# An antibody Fv against a Hyphomicrobiales DNA-binding protein

The target was a DNA-binding protein from Hyphomicrobiales, or possibly one domain of it. The site spanned two helical stretches and their neighboring loops.

Target sequence: MSETQKLLREIEEFVRVSPMSETTFGRKAVNDGKLVPRLRAGGSVTLEKAADIRRFIAANAATVAGHSPAVSANRDAEITGGAA

Starting design: VH: EVQLLESGGGLVQPGGSLRLSCAVSGIDIEFAPINWVRQAPGKGLEWIGIIIVLDVTVYATWAKGRFTISRDNSKNTVYLQMNSLRAEDTAVYYCARAPGEEYKGRGLFLWGQGTLVTVSS VL: DIQMTQSPSSVSASVGDRVTITCQSSPSIDNSFLSWYQQKPGKAPKLLIYEASNLQSGVPSRFSGSGSGTDFTLTISSLQPEDFATYYCGGSSSDSFAFTFGGGTKVEIK

The two are predicted to dock like this:
């Protein structure tokens, strides 16, 4: 499994059990509502963006549990080929 | 066929510790959400917590601090570590998962048969 | 964590009766996060209804779920002998992974 395929799987499984849509995930995590369709089409992200996405998953799970402040993910994202 | 099997229950003294196992067959647990639920004798169901992708865990407020969920992907097994046990922790402990892609929401579709933990002097 | 208040705590009914069980959440929850479970003595719970109103595969059509927001209902249209069991609602808010069960409703032979 490629690193991009692994990241996509992590996003998909998180969204399945969360109240958030794929579009909302992309928007909030990396300010890119088309993140998930782009990864499915064979796009990739930098290692830095992959780390940002994983941190968002961890922080948003805590926020969803009602124990942490909301985490803002309103940063412009740069999506590049590389990990696939 | 996907199956969940709890083990590790038994008799333990108050203040003791116990680790329960949820062995999973038929799927890879690295990505699968697994819940722990307990039921004291004659009482209702009580959600303990969940482990999701990236080993992120979420707990019921009452369980936080005493109970820890973890997993070992090489053994396809999820664990519930219980510390500082009390008489009120006496219960049947279940692991459960949400359905796969064919079902939406967070319904606990698949359950193990449970393992009994008795906390008594 | 959300509150799930289930009523009644028990009901005594005869075969053929219509049984209605209610579950009230505080705060309100999205239908996609509300489910109903059946449990018989000595057995693990079984999912009956997911997303408030969708029947799980293999569940008889006499079971139905309805409601939204804060008020949800499980209905058994004509009680059968195998339906004597304890029923639970369970759910989470749209903002939480945390899950909460209702207190349960025991359906007994009258």
């Amino acid at each position: 499994m490629s690193e991009t395929q692994k990241l996509l799987r992590e996003i998909e499984e998180f969204v399945r059990v969360s109240p958030m849509s794929e579009t909302t995930f992309g928007r909030k995590a990396v300010n890119d509502g088309k993140l998930v369709p782009r990864l499915r089409a064979g796009g990739s992200v930098t290692l830095e963006k992959a780390a940002d996405i994983r941190r968002f998953i961890a922080a948003n799970a805590a926020t969803v549990a009602g124990h942490s402040p909301a985490v803002s993910a309103n940063r412009d994202a740069e999506i590049t080929g590389g990990a696939a | 066929e996907v199956q969940l099997l709890e083990s590790g229950g038994g008799l333990v003294q108050p203040g003791g510790s116990l680790r329960l196992s949820c062995a999973v067959s038929g799927i890879d647990i690295e990505f699968a959400p697994i819940n722990w639920v307990r039921q004291a004798p004659g009482k209702g169901l009580e959600w303990i917590g969940i482990i999701i992708v990236l080993d992120v865990t979420v707990y019921a407020t009452w369980a936080k601090g005493r109970f820890t969920i973890s997993r070992d992907n090489s053994k396809n097994t999820v664990y519930l570590q219980m510390n500082s046990l009390r008489a009120e922790d006496t219960a049947v402990y279940y692991c459960a998962r949400a359905p796969g892609e064919e079902y939406k929401g967070r319904g606990l579709f698949l359950w193990g048969q449970g393992t009994l933990v008795t906390v008594s002097s | 964590d959300i509150q799930m208040t289930q009523s009644p705590s028990s009901v005594s009914a005869s075969v053929g009766d219509r049984v209605t069980i209610t579950c009230q959440s505080s705060p309100s929850i999205d239908n996609s996060f509300l489910s109903w479970y059946q449990q018989k003595p000595g057995k693990a719970p079984k999912l009956l209804i997911y997303e408030a109103s969708n029947l799980q595969s293999g569940v008889p059509s006499r079971f139905s779920g309805s409601g939204s927001g804060t008020d949800f209902t499980l209905t058994i249209s004509s009680l059968q002998p195998e339906d004597f069991a304890t029923y639970y609602c369970g759910g989470s808010s749209s903002d939480s992974f945390a899950f909460t069960f209702g207190g349960g409703t025991k359906v007994e032979i009258k």

All structures and outcomes here were computed predictions, not measurements. Numbering runs sequentially along each chain; binder residues are marked VH or VL, and unmarked residues are the target's.

Initially, VH F31 lay against M1, K6, R9 and E10, CDR-H2 reached across both helices, and CDR-H3 and CDR-L3 converged on V17. Each step mutated the incumbent, the best design so far, and its mutations were carried forward only if it became the new incumbent.

## The V17 patch and the flanking helices

In step 1, VH G100S/R106K with VL F97W gave a predicted loss in affinity. VH R106 had hydrogen-bonded to the V17 backbone, while VL F97 had nestled among F14, V17, S18, A61 and V64. The variant could not be placed reliably, so a lost bond or an oversized ring remained conjecture.

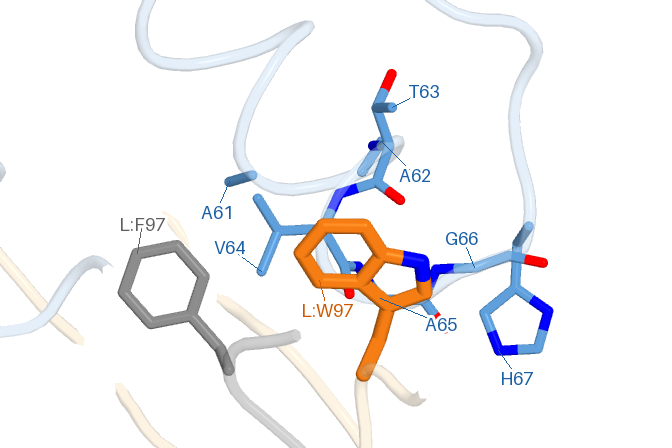
VL F97W overlaid on the earlier pose near target A61 to H67, with the old side chain gray, the new orange and target residues blue. Dashes in these pictures mark polar contacts in a single prediction; the text counts only contacts that most of the models share.

Had step 2's VH F31V/L54V and VL F33L been adopted, the target was expected to be held more weakly. All three shortened contacting side chains: VH F31 along the first helix, VH L54 against E10, R54 and I57, and VL F33 against S18 and P19. Thinner packing was plausible, though no dependable structure emerged.

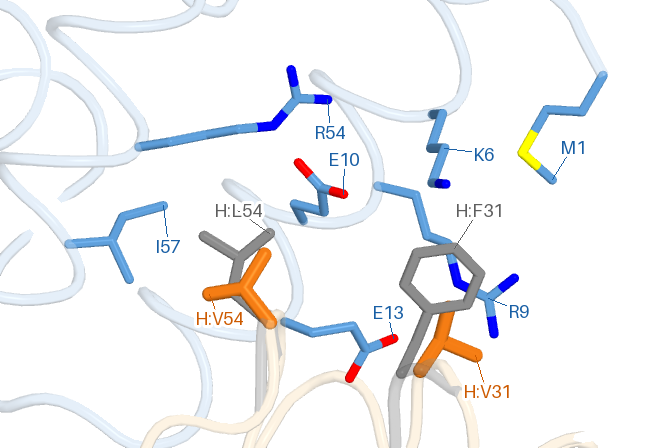
VH F31V/L54V on the earlier pose, near target K6, R9, E10, R54 and I57.

With VH Y103R/K104R and VL F97L in place at step 3, the binder far outperformed the incumbent in prediction and replaced it. VH K104 had lacked steady contact, whereas VH R104 rested against R16 and hydrogen-bonded to the S18 backbone. Arginine's flat guanidinium can both stack and donate hydrogen bonds, which may have suited this helix end. VH R103 only grazed R16, and VL L97 kept a smaller footprint on V17 and A61. Credit could not be assigned individually.

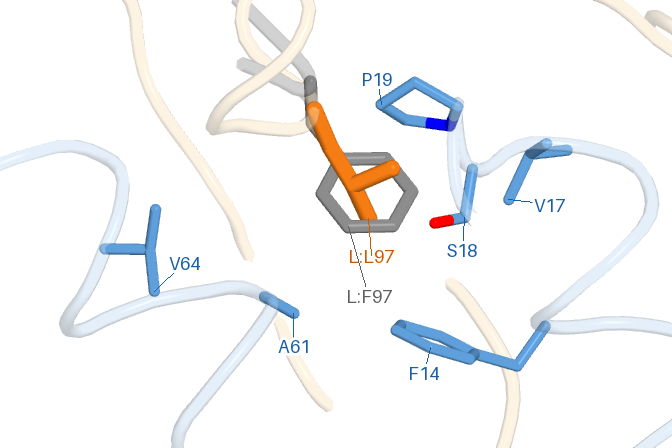
VL F97L among target F14, V17, S18, P19, A61 and V64.

Step 4, VH P33G with VL D95N, was computed as likely much looser. VH G33 lost proline's contact with V17, and VL N95 lost faint contacts with P19, V64 and A65. VH R104 also stopped packing against R16. Glycine may have left a gap and slackened its loop.

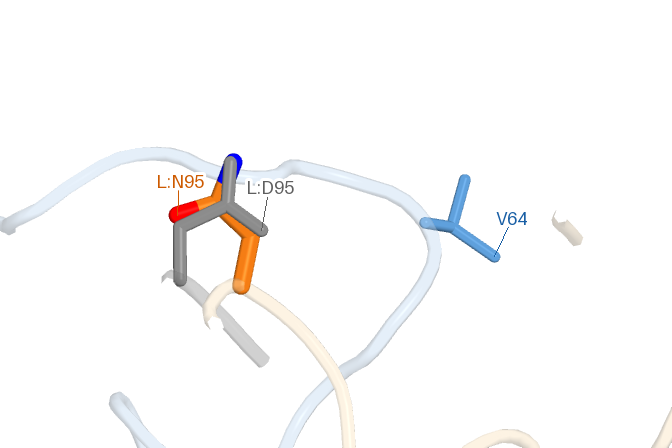
VL D95N beside target V64.

After step 5's VH I52L/P99V and VL L97G, the modelled interface was plausibly less stable. The pose shifted, losing the packing of VH I52 on F14, VH P99 on R16 and V17, and VL L97 on V17 and A61. A new backbone hydrogen bond between VL G97 and A62 apparently did not compensate.

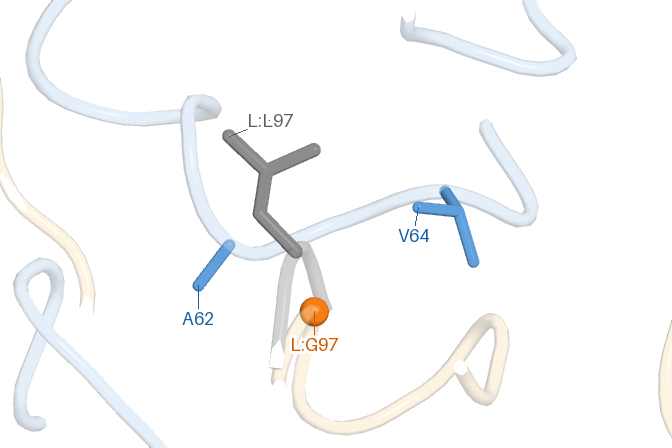
VL L97G near target A62 and V64, with the old binder overlaid on the new pose.

## The first helix and the loop beyond it

In step 6, VH F31H with VL S93D gave a large predicted loss in affinity. VH F31 had lain along K6, R9 and E10, whose hydrocarbon stems may prefer phenylalanine to the more polar histidine. VL S93 had made no steady contact, but without a trustworthy pose, the added charge could not be ruled out.

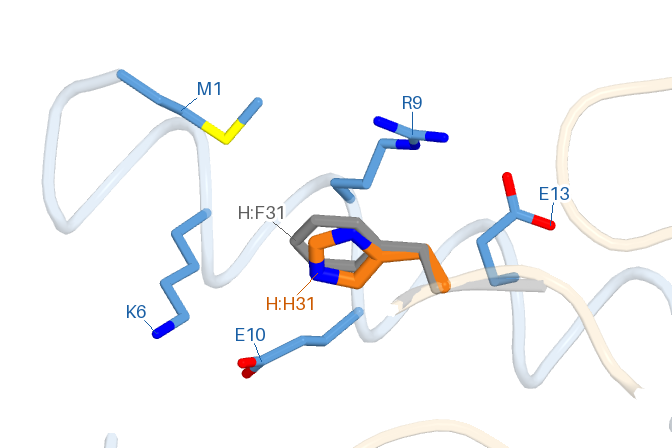
VH F31H on the earlier pose, beside target M1, K6, R9, E10 and E13.

Adopting step 7's VH V53A and VL F33W was expected to weaken the hold greatly. VH V53 had contacted E10 and E13, and VL F33 had covered V17, S18 and P19. Alanine perhaps underfilled one spot while tryptophan crowded the other, but the geometry was uncertain.

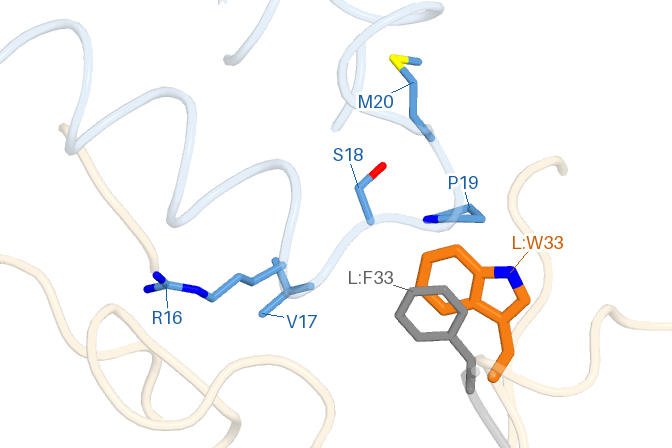
VL F33W on the earlier pose, beside target R16 to M20.

With VH F31D/A98Y at step 8, predicted binding fell far below the incumbent's, and no convincing pose was found. Aspartate would bring negative charge near E10, and tyrosine would add bulk where VH A98 had just brushed V17. Either could have hurt.

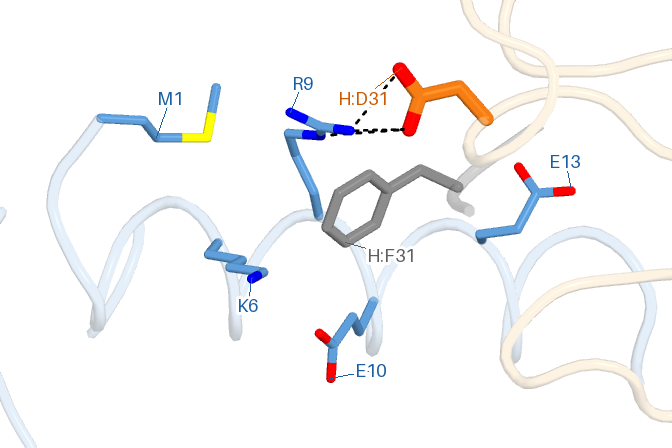
VH F31D with target M1, K6, R9, E10 and E13.

Step 9, VH P33L/R104A with VL D95V, was computed as likely much looser. Alanine could not reproduce the contacts of VH R104 with R16 and S18. However, the other mutations altered residues near V17 and V64, and no reliable structure separated the effects.

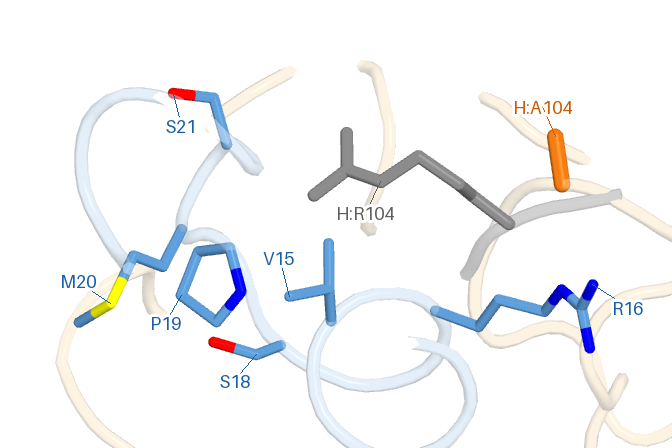
VH R104A on the earlier pose, near target V15 to S21.

After step 10's VH T57Q/R104Q, the modelled interface was plausibly less stable. VH Q104 lost arginine's contacts with R16 and S18, and the pose moved. VH position 57 had no steady contact before or after, making the missing arginine the likelier cause.

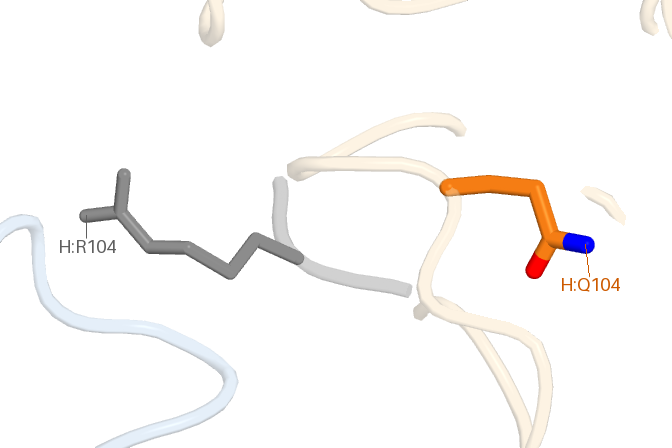
VH R104Q with the old binder overlaid on the new pose and no target residue close enough to draw.

## The I57 to A61 face and the rim

In step 11, VH P33L/V56I gave a predicted gain in affinity and became the incumbent. VH L33 preserved contact with V17, while VH I56 reached I57 as well as A58, suggesting a fuller hydrophobic fit. In the shifted pose, VH K64 formed a salt bridge with E78 and VH R106 regained the V17 hydrogen bond lost in step 3, although VH I52 eased away from F14. VH P33L had also appeared in step 9, so a losing combination need not condemn each member.

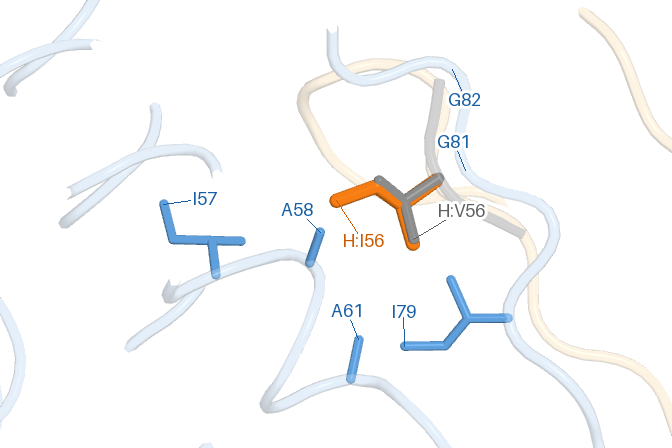
VH V56I near target I57, A58, A61 and I79, with the old binder overlaid on the new pose.

Had step 12's VH E30I/I56L and VL L97V been adopted, a much weaker hold was expected. VH E30 had only skimmed K6, but VH I56 had fitted against I57 and A58, and VL L97 against V17 and A61. Branching and reach may have mattered, although the variant's placement was unresolved.

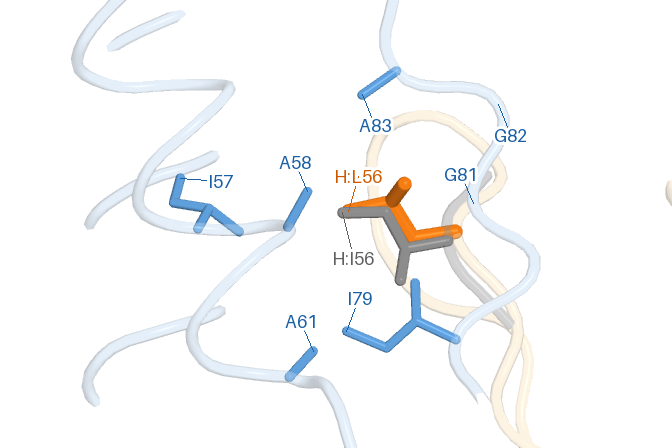
VH I56L on the earlier pose, near target I57, A58, A61 and I79.

With VH I29V and VL D30L at step 13, the binder outperformed the incumbent in prediction and succeeded it. VH position 29 still lacked steady contact, and VL L30 merely brushed P19 where aspartate had made none. The salt bridge to E78 disappeared, and VH E30 came near the like-charged E10. These contacts did not explain the gain.

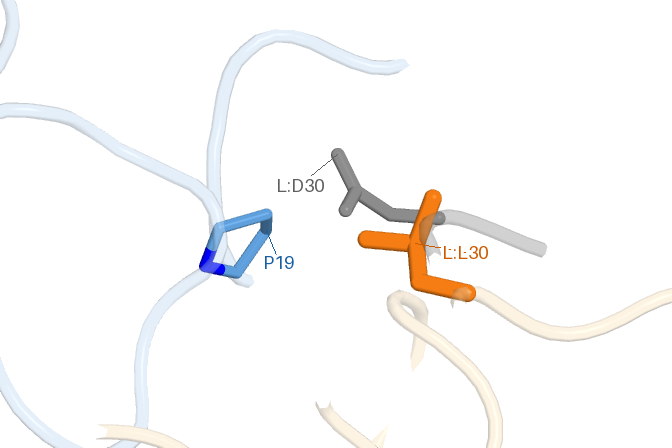
VL D30L beside target P19.

Step 14, VH I52N/I56K, was computed as likely much looser. VH I52 had lightly touched F14 and A61, while VH I56 had covered I57, A58 and A61. Burying polar or charged groups on this nonpolar face would probably be costly, though no firm pose confirmed it.

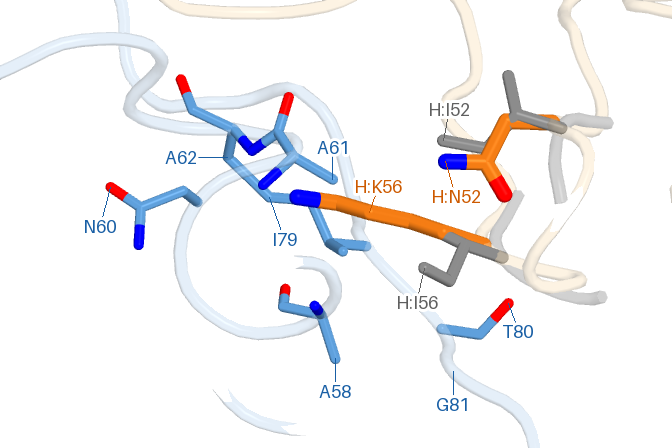
VH I52N/I56K on the earlier pose, near target A58, N60, A61 and A62.

After step 15's VH R106M and VL F33M/L97A, the modelled interface was plausibly far less stable, and its arrangement was unclear. Methionine could not replace arginine's side-chain hydrogen bonding near V17, and the VL mutations likely thinned the packing on P19 and V17.

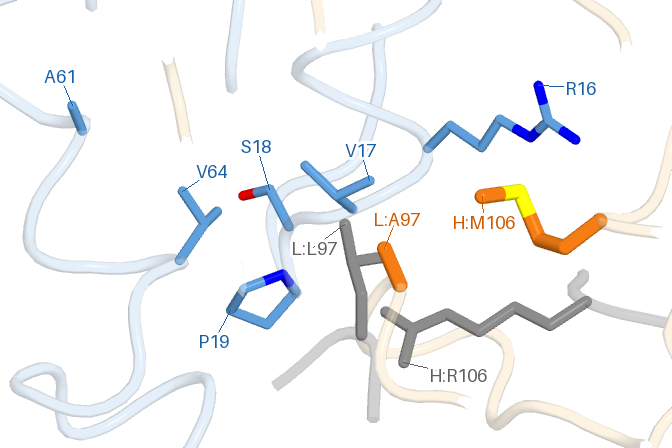
VL L97A and VH R106M with target R16 to P19, A61 and V64.

## The whole interface

The overall best was the step 13 design, carrying VH I29V/P33L/V56I/Y103R/K104R and VL D30L/F97L. It was predicted to bind far better than the start, with a confidently modelled interface.

Final design: VH: EVQLLESGGGLVQPGGSLRLSCAVSGIDVEFALINWVRQAPGKGLEWIGIIIVLDITVYATWAKGRFTISRDNSKNTVYLQMNSLRAEDTAVYYCARAPGEERRGRGLFLWGQGTLVTVSS VL: DIQMTQSPSSVSASVGDRVTITCQSSPSILNSFLSWYQQKPGKAPKLLIYEASNLQSGVPSRFSGSGSGTDFTLTISSLQPEDFATYYCGGSSSDSLAFTFGGGTKVEIK

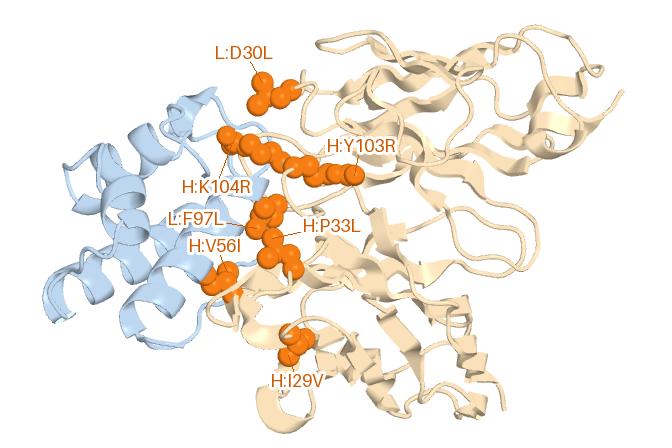
The final complex, with the target pale blue, the binder pale orange and side chains differing from the start as orange spheres.

Because mutations always came in groups, preferences at single positions remained inferences. Along the helices, the predictions favored nonpolar packing: VH F31 over K6, R9 and E10, VH V53 and VH L54 beside E10, and the β-branched VH I56 on I57, A58 and A61. Around V17, they favored the aliphatic VH L33, VH P99 and VL L97, with VL F33 on nearby P19.

At the first helix's end, they favored arginines bonding to exposed backbone: VH R104 to V15, S18 and M20, and VH R106 to V17. They disfavored designs that replaced those arginines, put polar groups at VH positions 31, 52 or 56, trimmed packing residues to glycine or alanine, or introduced tryptophan at VL position 33 or 97.